Mutating a minibinder against an archaeal metallopeptidase domain protein

The target is a putative phage metallopeptidase domain-containing protein from Archaea.

Target sequence, possibly one domain of the protein: MNLDFIRADEAEQKMKDLVETLGWDHINTEFVRCVFSKNSTSRALARIWSTPRIFTAAFNSSPKYVIELLYSKYLNLNEDDKVKVLIHELLHIPKTFSGALKPHIEMNPTLDCKRVDEWYRQYRELKQNNYINRL

Starting binder sequence: SSELLEKLLSMSDEEFLELMRSFLSQFGAKDSEDILNPESPDFKEGMQIMQFVFEELAEEGENPEEREFASVMGQAIAAKMLGEEPQ

The two are predicted to dock like this:
């Protein structure tokens, strides 16, 4: 079965808003893309990929990241959970923005979920404050 | 260049798979131990996303050398792993 990829423009806008709102200045959103993948056999909701570090060294180019969202699984989420999925993937990007990925620890999903929920709560609080300040 | 593409296309399947495993070991989700196993669906999906990334870089890469290399890699993956004919 072949994957089919579509740019995920709305998710990309959510990602940029998350990075800005949370003050994650180490993430250069110009070099982060969101795409949908169709027909995946993965059980994941999302995956994150980066350009190989040998490639960026050889061509003196910026590291780049792609957040892959599994189409039907992601689209069936409510809006709050869509944000949590993006936070989860963005947490794999190191402070150096080097093209490396911090490892996923699937053996302790409770710890991963707790970290995502803490950032999600901060995001919600900051969005409420920004909205009020702009009124 | 066409020379690099011809070299990649002339590799044995085993040589090409080892090159692709080397690339996957450096970038990609490490959530599944199967992503480096060529018999796994995760490996095949990893190759497909890598092809997509190279195709995007062929159009939107920062410099001409990056764009040309990405174009060659995308075509090689398509031909060797996915059964598509190079142009």
């Amino acid at each position: 079965m072949n994957l089919d990829f579509i740019r995920a423009d709305e998710a990309e806008q959510k990602m940029k808003d998350l990075v800005e709102t949370l003050g994650w200045d180490h993430i250069n959103t110009e070099f982060v893309r969101c795409v949908f993948s169709k027909n995946s056999t993965s059980r994941a909701l999302a995956r994150i990929w980066s350009t190989p570090r040998i490639f960026t060294a050889a061509f003196n180019s910026s590291p780049k990241y792609v957040i892959e969202l599994l189409y039907s699984k992601y689209l069936n989420l409510n809006e709050d959970d869509k944000v949590k999925v993006l936070i989860h993937e963005l947490l794999h990007i190191p402070k150096t923005f080097s093209g490396a990925l911090k490892p996923h620890i699937e053996m302790n999903p409770t710890l991963d979920c707790k970290r995502v929920d803490e950032w999600y709560r901060q995001y919600r609080e900051l969005k409420q404050n920004n909205y009020i300040n702009r009124l | 260049s066409s020379e690099l593409l011809e070299k990649l296309l002339s590799m044995s399947d085993e040589e090409f798979l080892e090159l692709m495993r080397s690339f996957l070991s450096q970038f990609g989700a490490k959530d599944s131990e199967d992503i480096l196993n060529p018999e796994s669906p995760d490996f095949k999906e990893g190759m497909q996303i890598m092809q997509f990334v190279f195709e995007e870089l062929a159009e939107e890469g920062e410099n001409p050398e990056e764009r040309e290399f990405a174009s060659v890699m995308g075509q090689a993956i398509a031909a060797k792993m996915l059964g598509e004919e190079p142009q």

All structures here come from modelling, and all effects on binding are predicted from them rather than measured.

The first variant, Q51H, is predicted to be neutral. Binder position 51 lies in helix 3, and neither glutamine nor histidine makes a lasting contact with the target, which probably explains the indifference. Binder Asp31 loses a hydrogen bond to target His104 at no evident cost. The starting design remains the incumbent, the best design so far and the basis for further mutation.

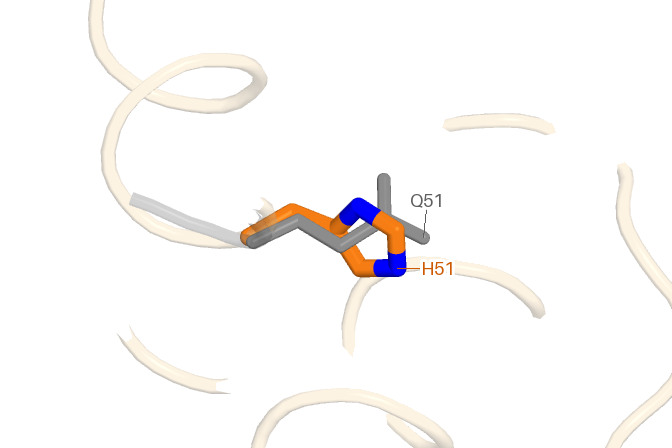
Q51H, with the old side chain gray and the new one orange; target residues, blue in close-ups, are too distant to appear here. Each close-up shows one of several predicted models, with close polar atoms joined by dashes; the text follows the consensus of the predictions, so the two can differ.

With F27M, in helix 2, the modelled interface improves. The phenylalanine rested against target Ser50, Thr51 and Pro52; methionine gives up Thr51 but forms a backbone-to-backbone hydrogen bond with Ser50. Nearby, binder Phe23 reaches target Pro52, and binder Gln26 bonds to the backbone of target Arg53 and Ile54, although binder Gln48 loses its bond to target Asn2. The slimmer, more flexible side chain may let the helix settle more snugly. This variant becomes the incumbent.

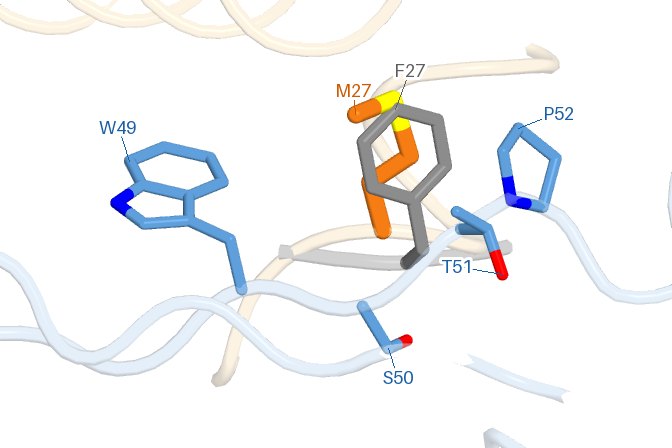
F27M beside target Trp49, Ser50, Thr51 and Pro52.

Pairing F52Y with E62R is predicted to be deleterious, and neither is kept. In helix 3, tyrosine touches target Phe5 and Val35 just as phenylalanine did. The binder's loop residue Glu62, however, had hydrogen bonds to target Ser62 and a salt bridge with target Lys64, whereas arginine finds no stable partner. Reversing the charge beside a lysine is the likelier culprit, though this variant cannot separate the mutations.

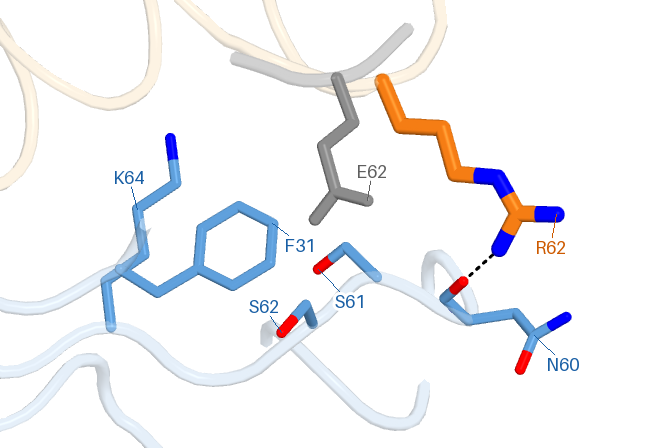
E62R with target Phe31, Ser61, Ser62 and Lys64.

P41E and E65Q together leave the modelled interface about as good as before, so the incumbent stays. Binder position 41, in helix 3, only grazes target Thr41 with either side chain. In helix 4, glutamine lies against target Phe59 as glutamate did, suggesting that this contact depends little on charge.

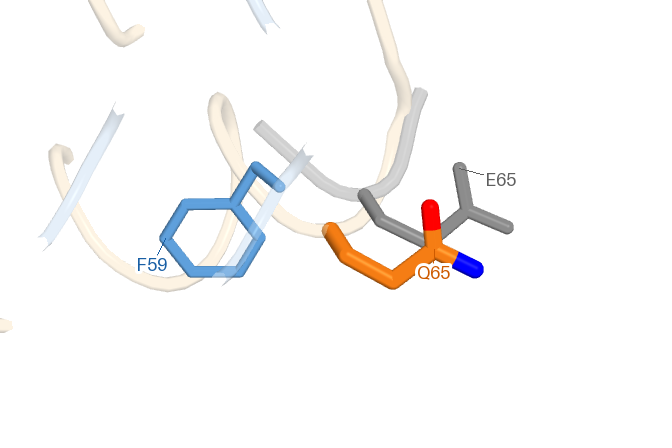
E65Q next to target Phe59.

The variant carrying F52V and L57I, both in helix 3, is expected to be a much weaker binder and is dropped. In the incumbent, binder Phe52 covers target Phe5 and Val35, while binder Leu57 meets target Thr51, Phe55 and Lys64. The variant cannot be placed reliably on the target, so its contacts are unknown. Valine removes an aromatic ring, and both replacements branch at the beta carbon, which helices tend to disfavor; either effect could contribute.

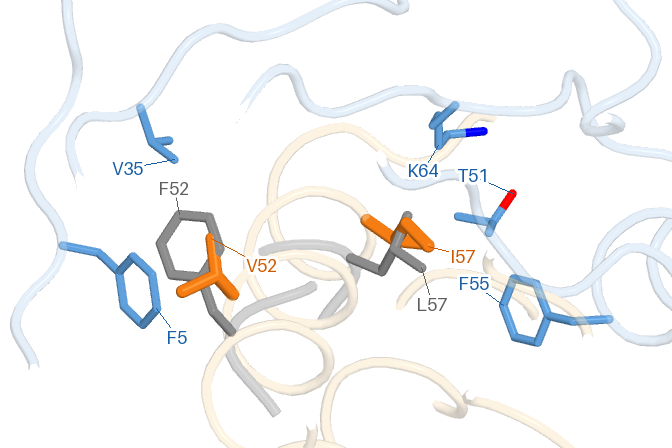
F52V and L57I with target Phe5, Val35, Thr51, Phe55 and Lys64.

E62N with F69Q is predicted to destabilize the complex, and the incumbent stands. Asparagine, shorter than glutamate and uncharged, loses the binder loop's hold on target Phe31, Ser61, Ser62 and Lys64. In helix 4, glutamine still touches target Phe55 and Phe59, but a polar amide is probably a poorer partner for those rings than phenylalanine. Either mutation could account for the decline.

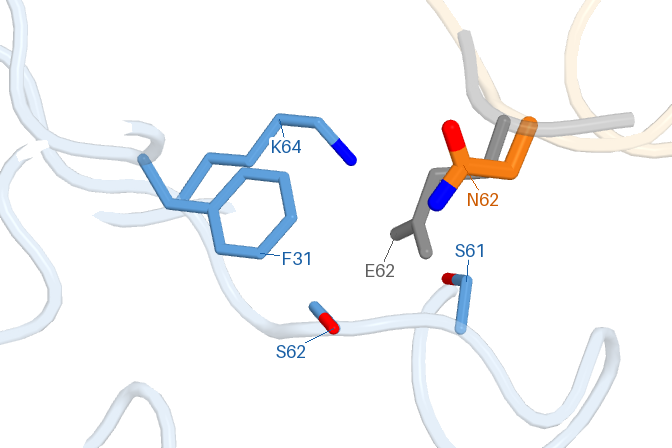
E62N near target Phe31, Ser61, Ser62 and Lys64.

The modelled interface deteriorates with Q26N, which is set aside. From helix 2, binder Gln26 lay against target Pro52 and Ile54 and hydrogen-bonded to the backbone of Arg53 and Ile54. Asparagine offers the same amide on a chain one carbon shorter and merely brushes the target. Reach seems to matter here: a conservative substitution can be costly when it leaves a polar group short of its partners.

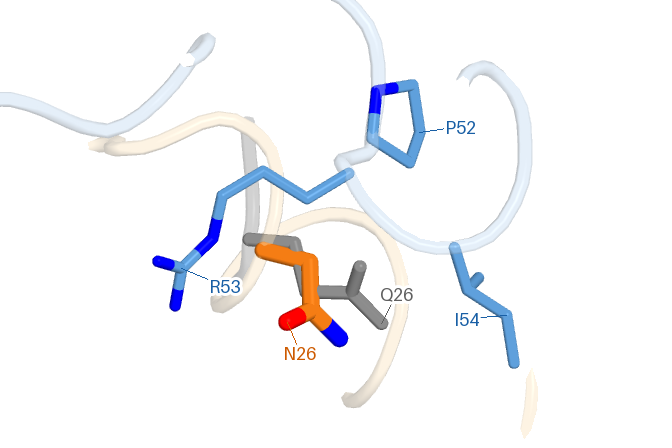
Q26N alongside target Pro52, Arg53 and Ile54.

I49M, in helix 3, is predicted to be beneficial. Isoleucine contacted target Phe5, Trp49 and Glu68, and methionine keeps these while extending to Val66. These target residues lie on strands and form a largely hydrophobic surface, which a longer, unbranched side chain plausibly fills better. Binder Met27 and Gln48 give up some contacts, but the balance is favorable, and I49M joins F27M in the incumbent.

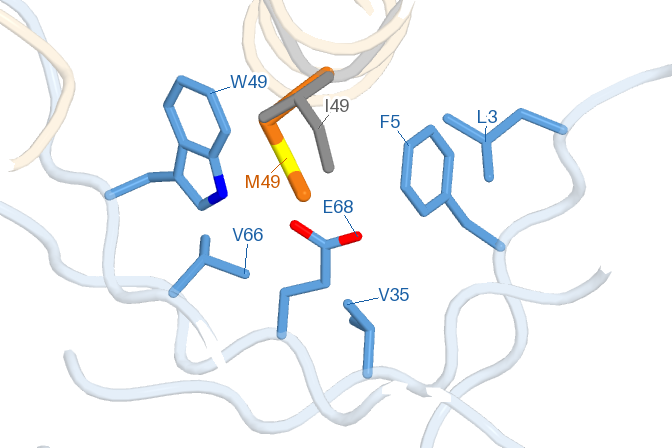
I49M among target Phe5, Trp49, Val66 and Glu68.

Together, S22F and A29P are predicted to stabilize the complex. Binder Ser22, in helix 2, had no persistent partner, whereas phenylalanine rests on target Ile54. In the following loop, binder Ala29 only skimmed target Ile48 and Leu101, whereas proline sits against target Trp49. Each mutation adds nonpolar contact, and proline may also stiffen the loop. Their contributions cannot be told apart, and both are carried forward.

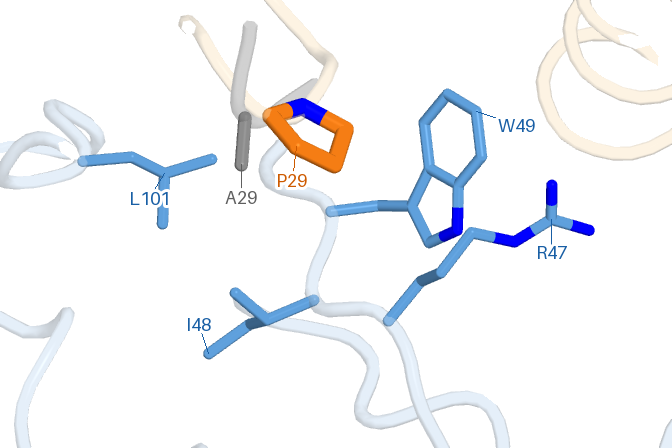
A29P with target Arg47, Ile48, Trp49 and Leu101.

Combining K30V with Q48D is predicted to make little difference. The binder's loop lysine hardly reached target Leu101, while valine nestles against His92, Leu101, Pro103 and His104. In helix 3, aspartate touches target Asn2 and Phe5 but loses glutamine's packing on target Leu3 and the hydrogen bond to its backbone. Gains and losses may cancel, and the incumbent is unchanged.

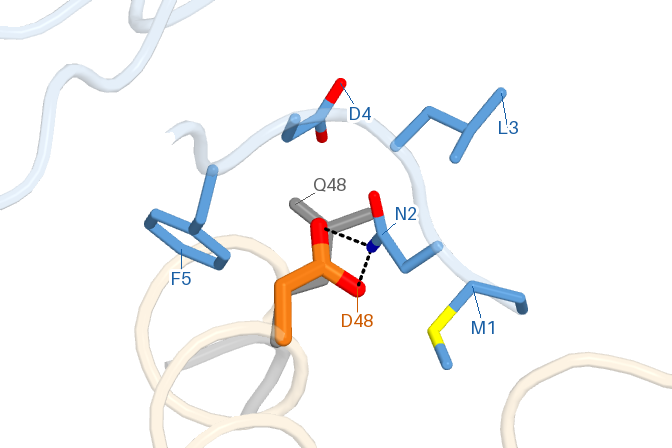
Q48D beside target Met1, Asn2, Leu3, Asp4 and Phe5.

P41F with E66D is predicted to be strongly deleterious, so neither is adopted. Phenylalanine at binder position 41 remains at the fringe of target Thr41. In helix 4, aspartate preserves glutamate's contact with target Phe55 and its hydrogen bond to Ser61, but no longer reaches Phe59. Farther away, binder Phe22 leaves target Ile54, and binder Gln26 loses part of its hold. Together with new contacts elsewhere, this hints at a shifted binder, but does not fully explain so large a decline.

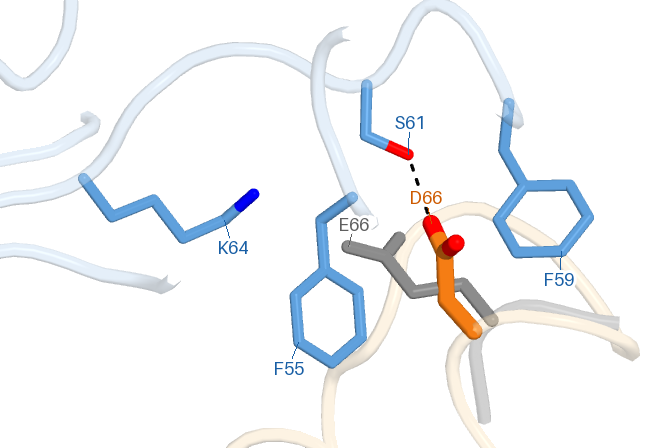
E66D with target Phe55, Phe59, Ser61 and Lys64.

The variant with P41E and F52Y is expected to be a stronger binder and becomes the incumbent. Binder Glu41, like the proline before it, scarcely meets target Thr41. Binder Tyr52 keeps the ring contacts with target Phe5 and Val35 and adds a hydrogen bond to target Arg33, while binder Gln48 gains one to the backbone of target Met1. The tyrosine hydroxyl is an attractive explanation, though it is never tested alone. Its earlier appearance alongside E62R shows how a mutation can be discarded in one pairing and kept in another.

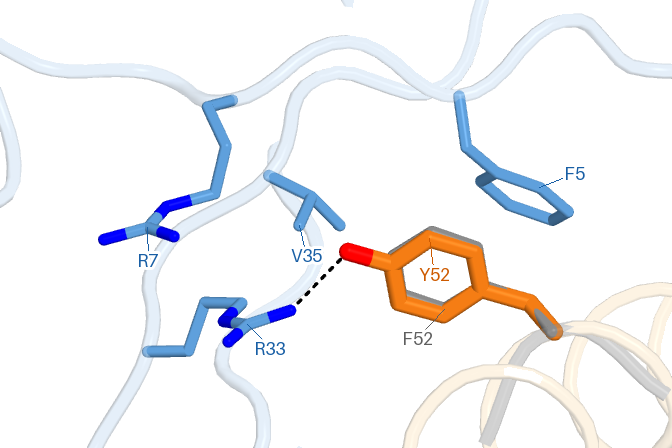
F52Y near target Phe5, Arg7, Arg33 and Val35.

With D42F and M49R, both in helix 3, the modelled interface deteriorates sharply. Phenylalanine removes the salt bridge from binder Asp42 to target Arg47. Binder Arg49 gains a salt bridge with target Glu68, but loses target Val66 and brings its positive charge close to Arg47. The new ion pair may be poor compensation for the lost one, the repulsion and a charge placed among hydrophobic residues. The incumbent is retained.

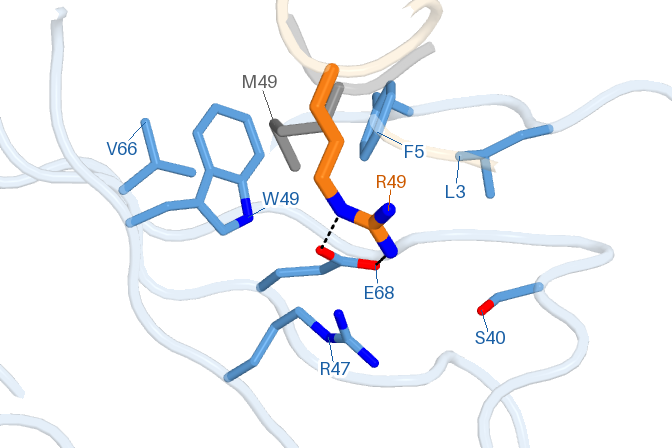
M49R among target Phe5, Arg47, Trp49, Val66 and Glu68.

E45N is expected to give a weaker binder and is not carried forward. In helix 3, binder Glu45 touched target Leu3, hydrogen-bonded to Ser40 and Thr41, and formed a salt bridge with Arg47. Asparagine retains only a bond to Thr41. Glutamate's length and charge apparently outweigh the drawback of lying near the target's acidic Glu68.

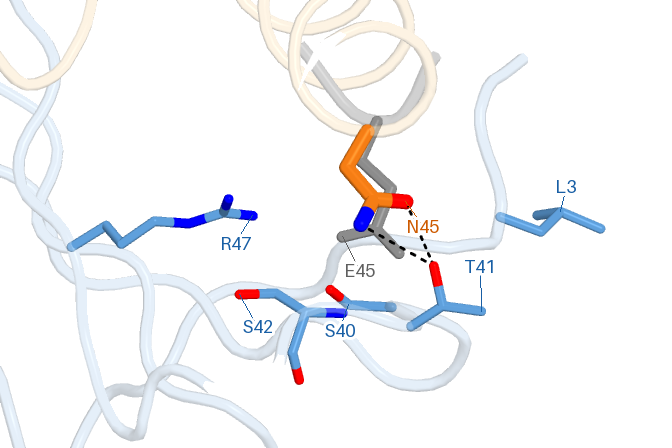
E45N with target Leu3, Ser40, Thr41, Ser42 and Arg47.

The prediction for A70W, in helix 4, is neutral, leaving the incumbent in place. Alanine was almost out of reach of target Phe55, and tryptophan engages both Phe55 and Pro52. However, binder Phe54 loses contact with target Phe55, and binder Gln26 loses its bonds to the target backbone. The large ring seems to gain its place at the expense of existing interactions.

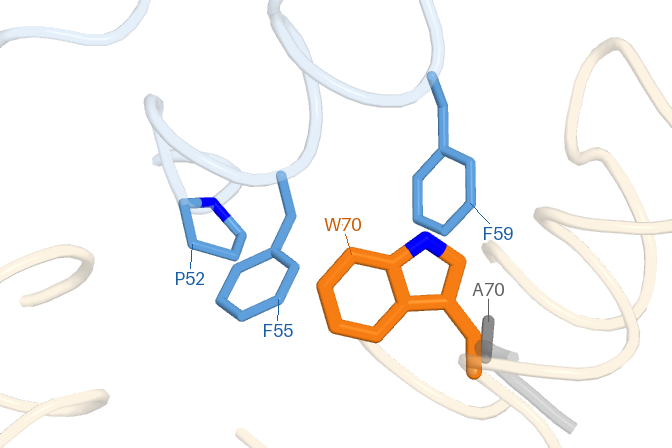
A70W next to target Pro52, Phe55 and Phe59.

M49Y plus F69M is predicted to destabilize the complex, and both are dropped. In helix 3, tyrosine keeps target Phe5, Trp49 and Val66, loses Glu68 and bonds to the backbone of Ser50. In helix 4, methionine still meets target Phe55 and Phe59, though without an aromatic ring. Binder Gln26 again loses its bonds to the target backbone. Extra bulk at binder position 49 or poorer packing at 69 could be responsible.

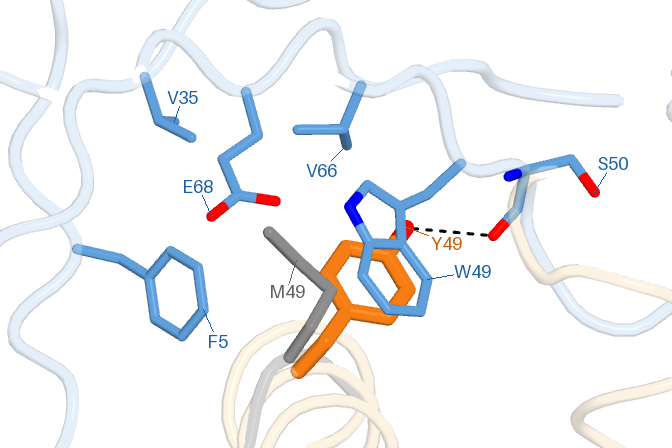
M49Y among target Phe5, Trp49, Ser50, Val66 and Glu68.

M27I with V53L is predicted to be deleterious, so the incumbent holds. In helix 2, isoleucine preserves the backbone hydrogen bond with target Ser50 and touches Ser50 and Thr51 as well as Pro52. In helix 3, leucine reaches target Val66, which valine only grazed. Meanwhile, binder Met49 loses Val66, binder Ile35 loses target Trp49, and binder Gln26 loses its bond to target Ile54. The new side chains may disturb an already close fit, but neither can be singled out.

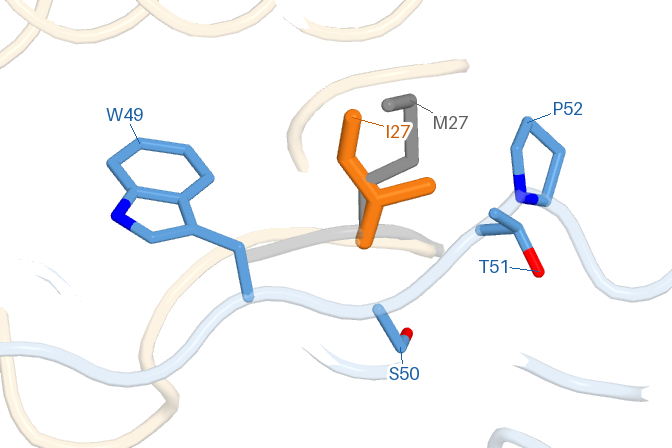
M27I beside target Trp49, Ser50, Thr51 and Pro52.

The best design overall carries S22F, F27M, A29P, P41E, I49M and F52Y. It is expected to be a much stronger binder than the starting design, and its interface is modelled with confidence.

Final binder sequence: SSELLEKLLSMSDEEFLELMRFFLSQMGPKDSEDILNPESEDFKEGMQMMQYVFEELAEEGENPEEREFASVMGQAIAAKMLGEEPQ

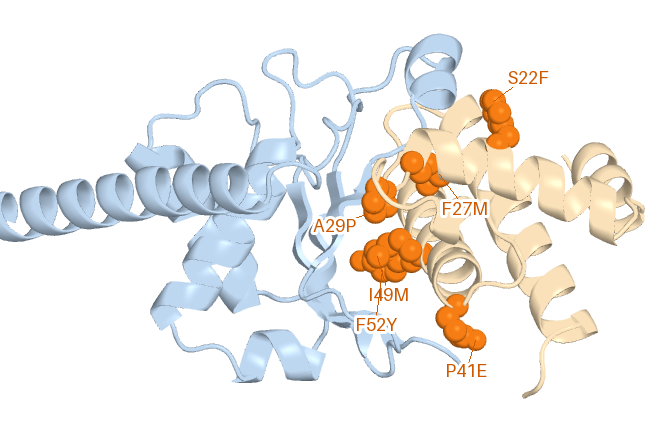
The whole final complex, with the target pale blue, the binder pale orange and the side chains that differ from the start as orange spheres.

Against this target, the predictions favor well-fitted nonpolar contacts supported by polar side chains long enough to reach their partners. Flexible methionine is preferred at binder position 27, against target Pro52, and at position 49, among target Phe5, Trp49 and Val66. An aromatic ring suits binder position 52, where tyrosine can also bond to target Arg33. Binder Phe22 and Pro29, favored as a pair, cover target Ile54 and Trp49, while binder Leu57 and Phe69 cover the patch around target Phe55 and Phe59.

For polar contacts, the predictions favor glutamine at binder position 26, reaching the target backbone, and glutamate at position 45, facing target Ser40, Thr41 and Arg47. Paired mutations also suggest keeping binder Asp42 near target Arg47, binder Glu62 near target Ser62 and Lys64, and binder Glu66 near target Phe59 and Ser61. The predictions argue against shortening the glutamine or these glutamates and, less directly, against arginine at binder positions 49 and 62 or beta-branched residues at 52 and 57 together. They favor added bulk chiefly where it fills open space and leaves the main existing interactions intact.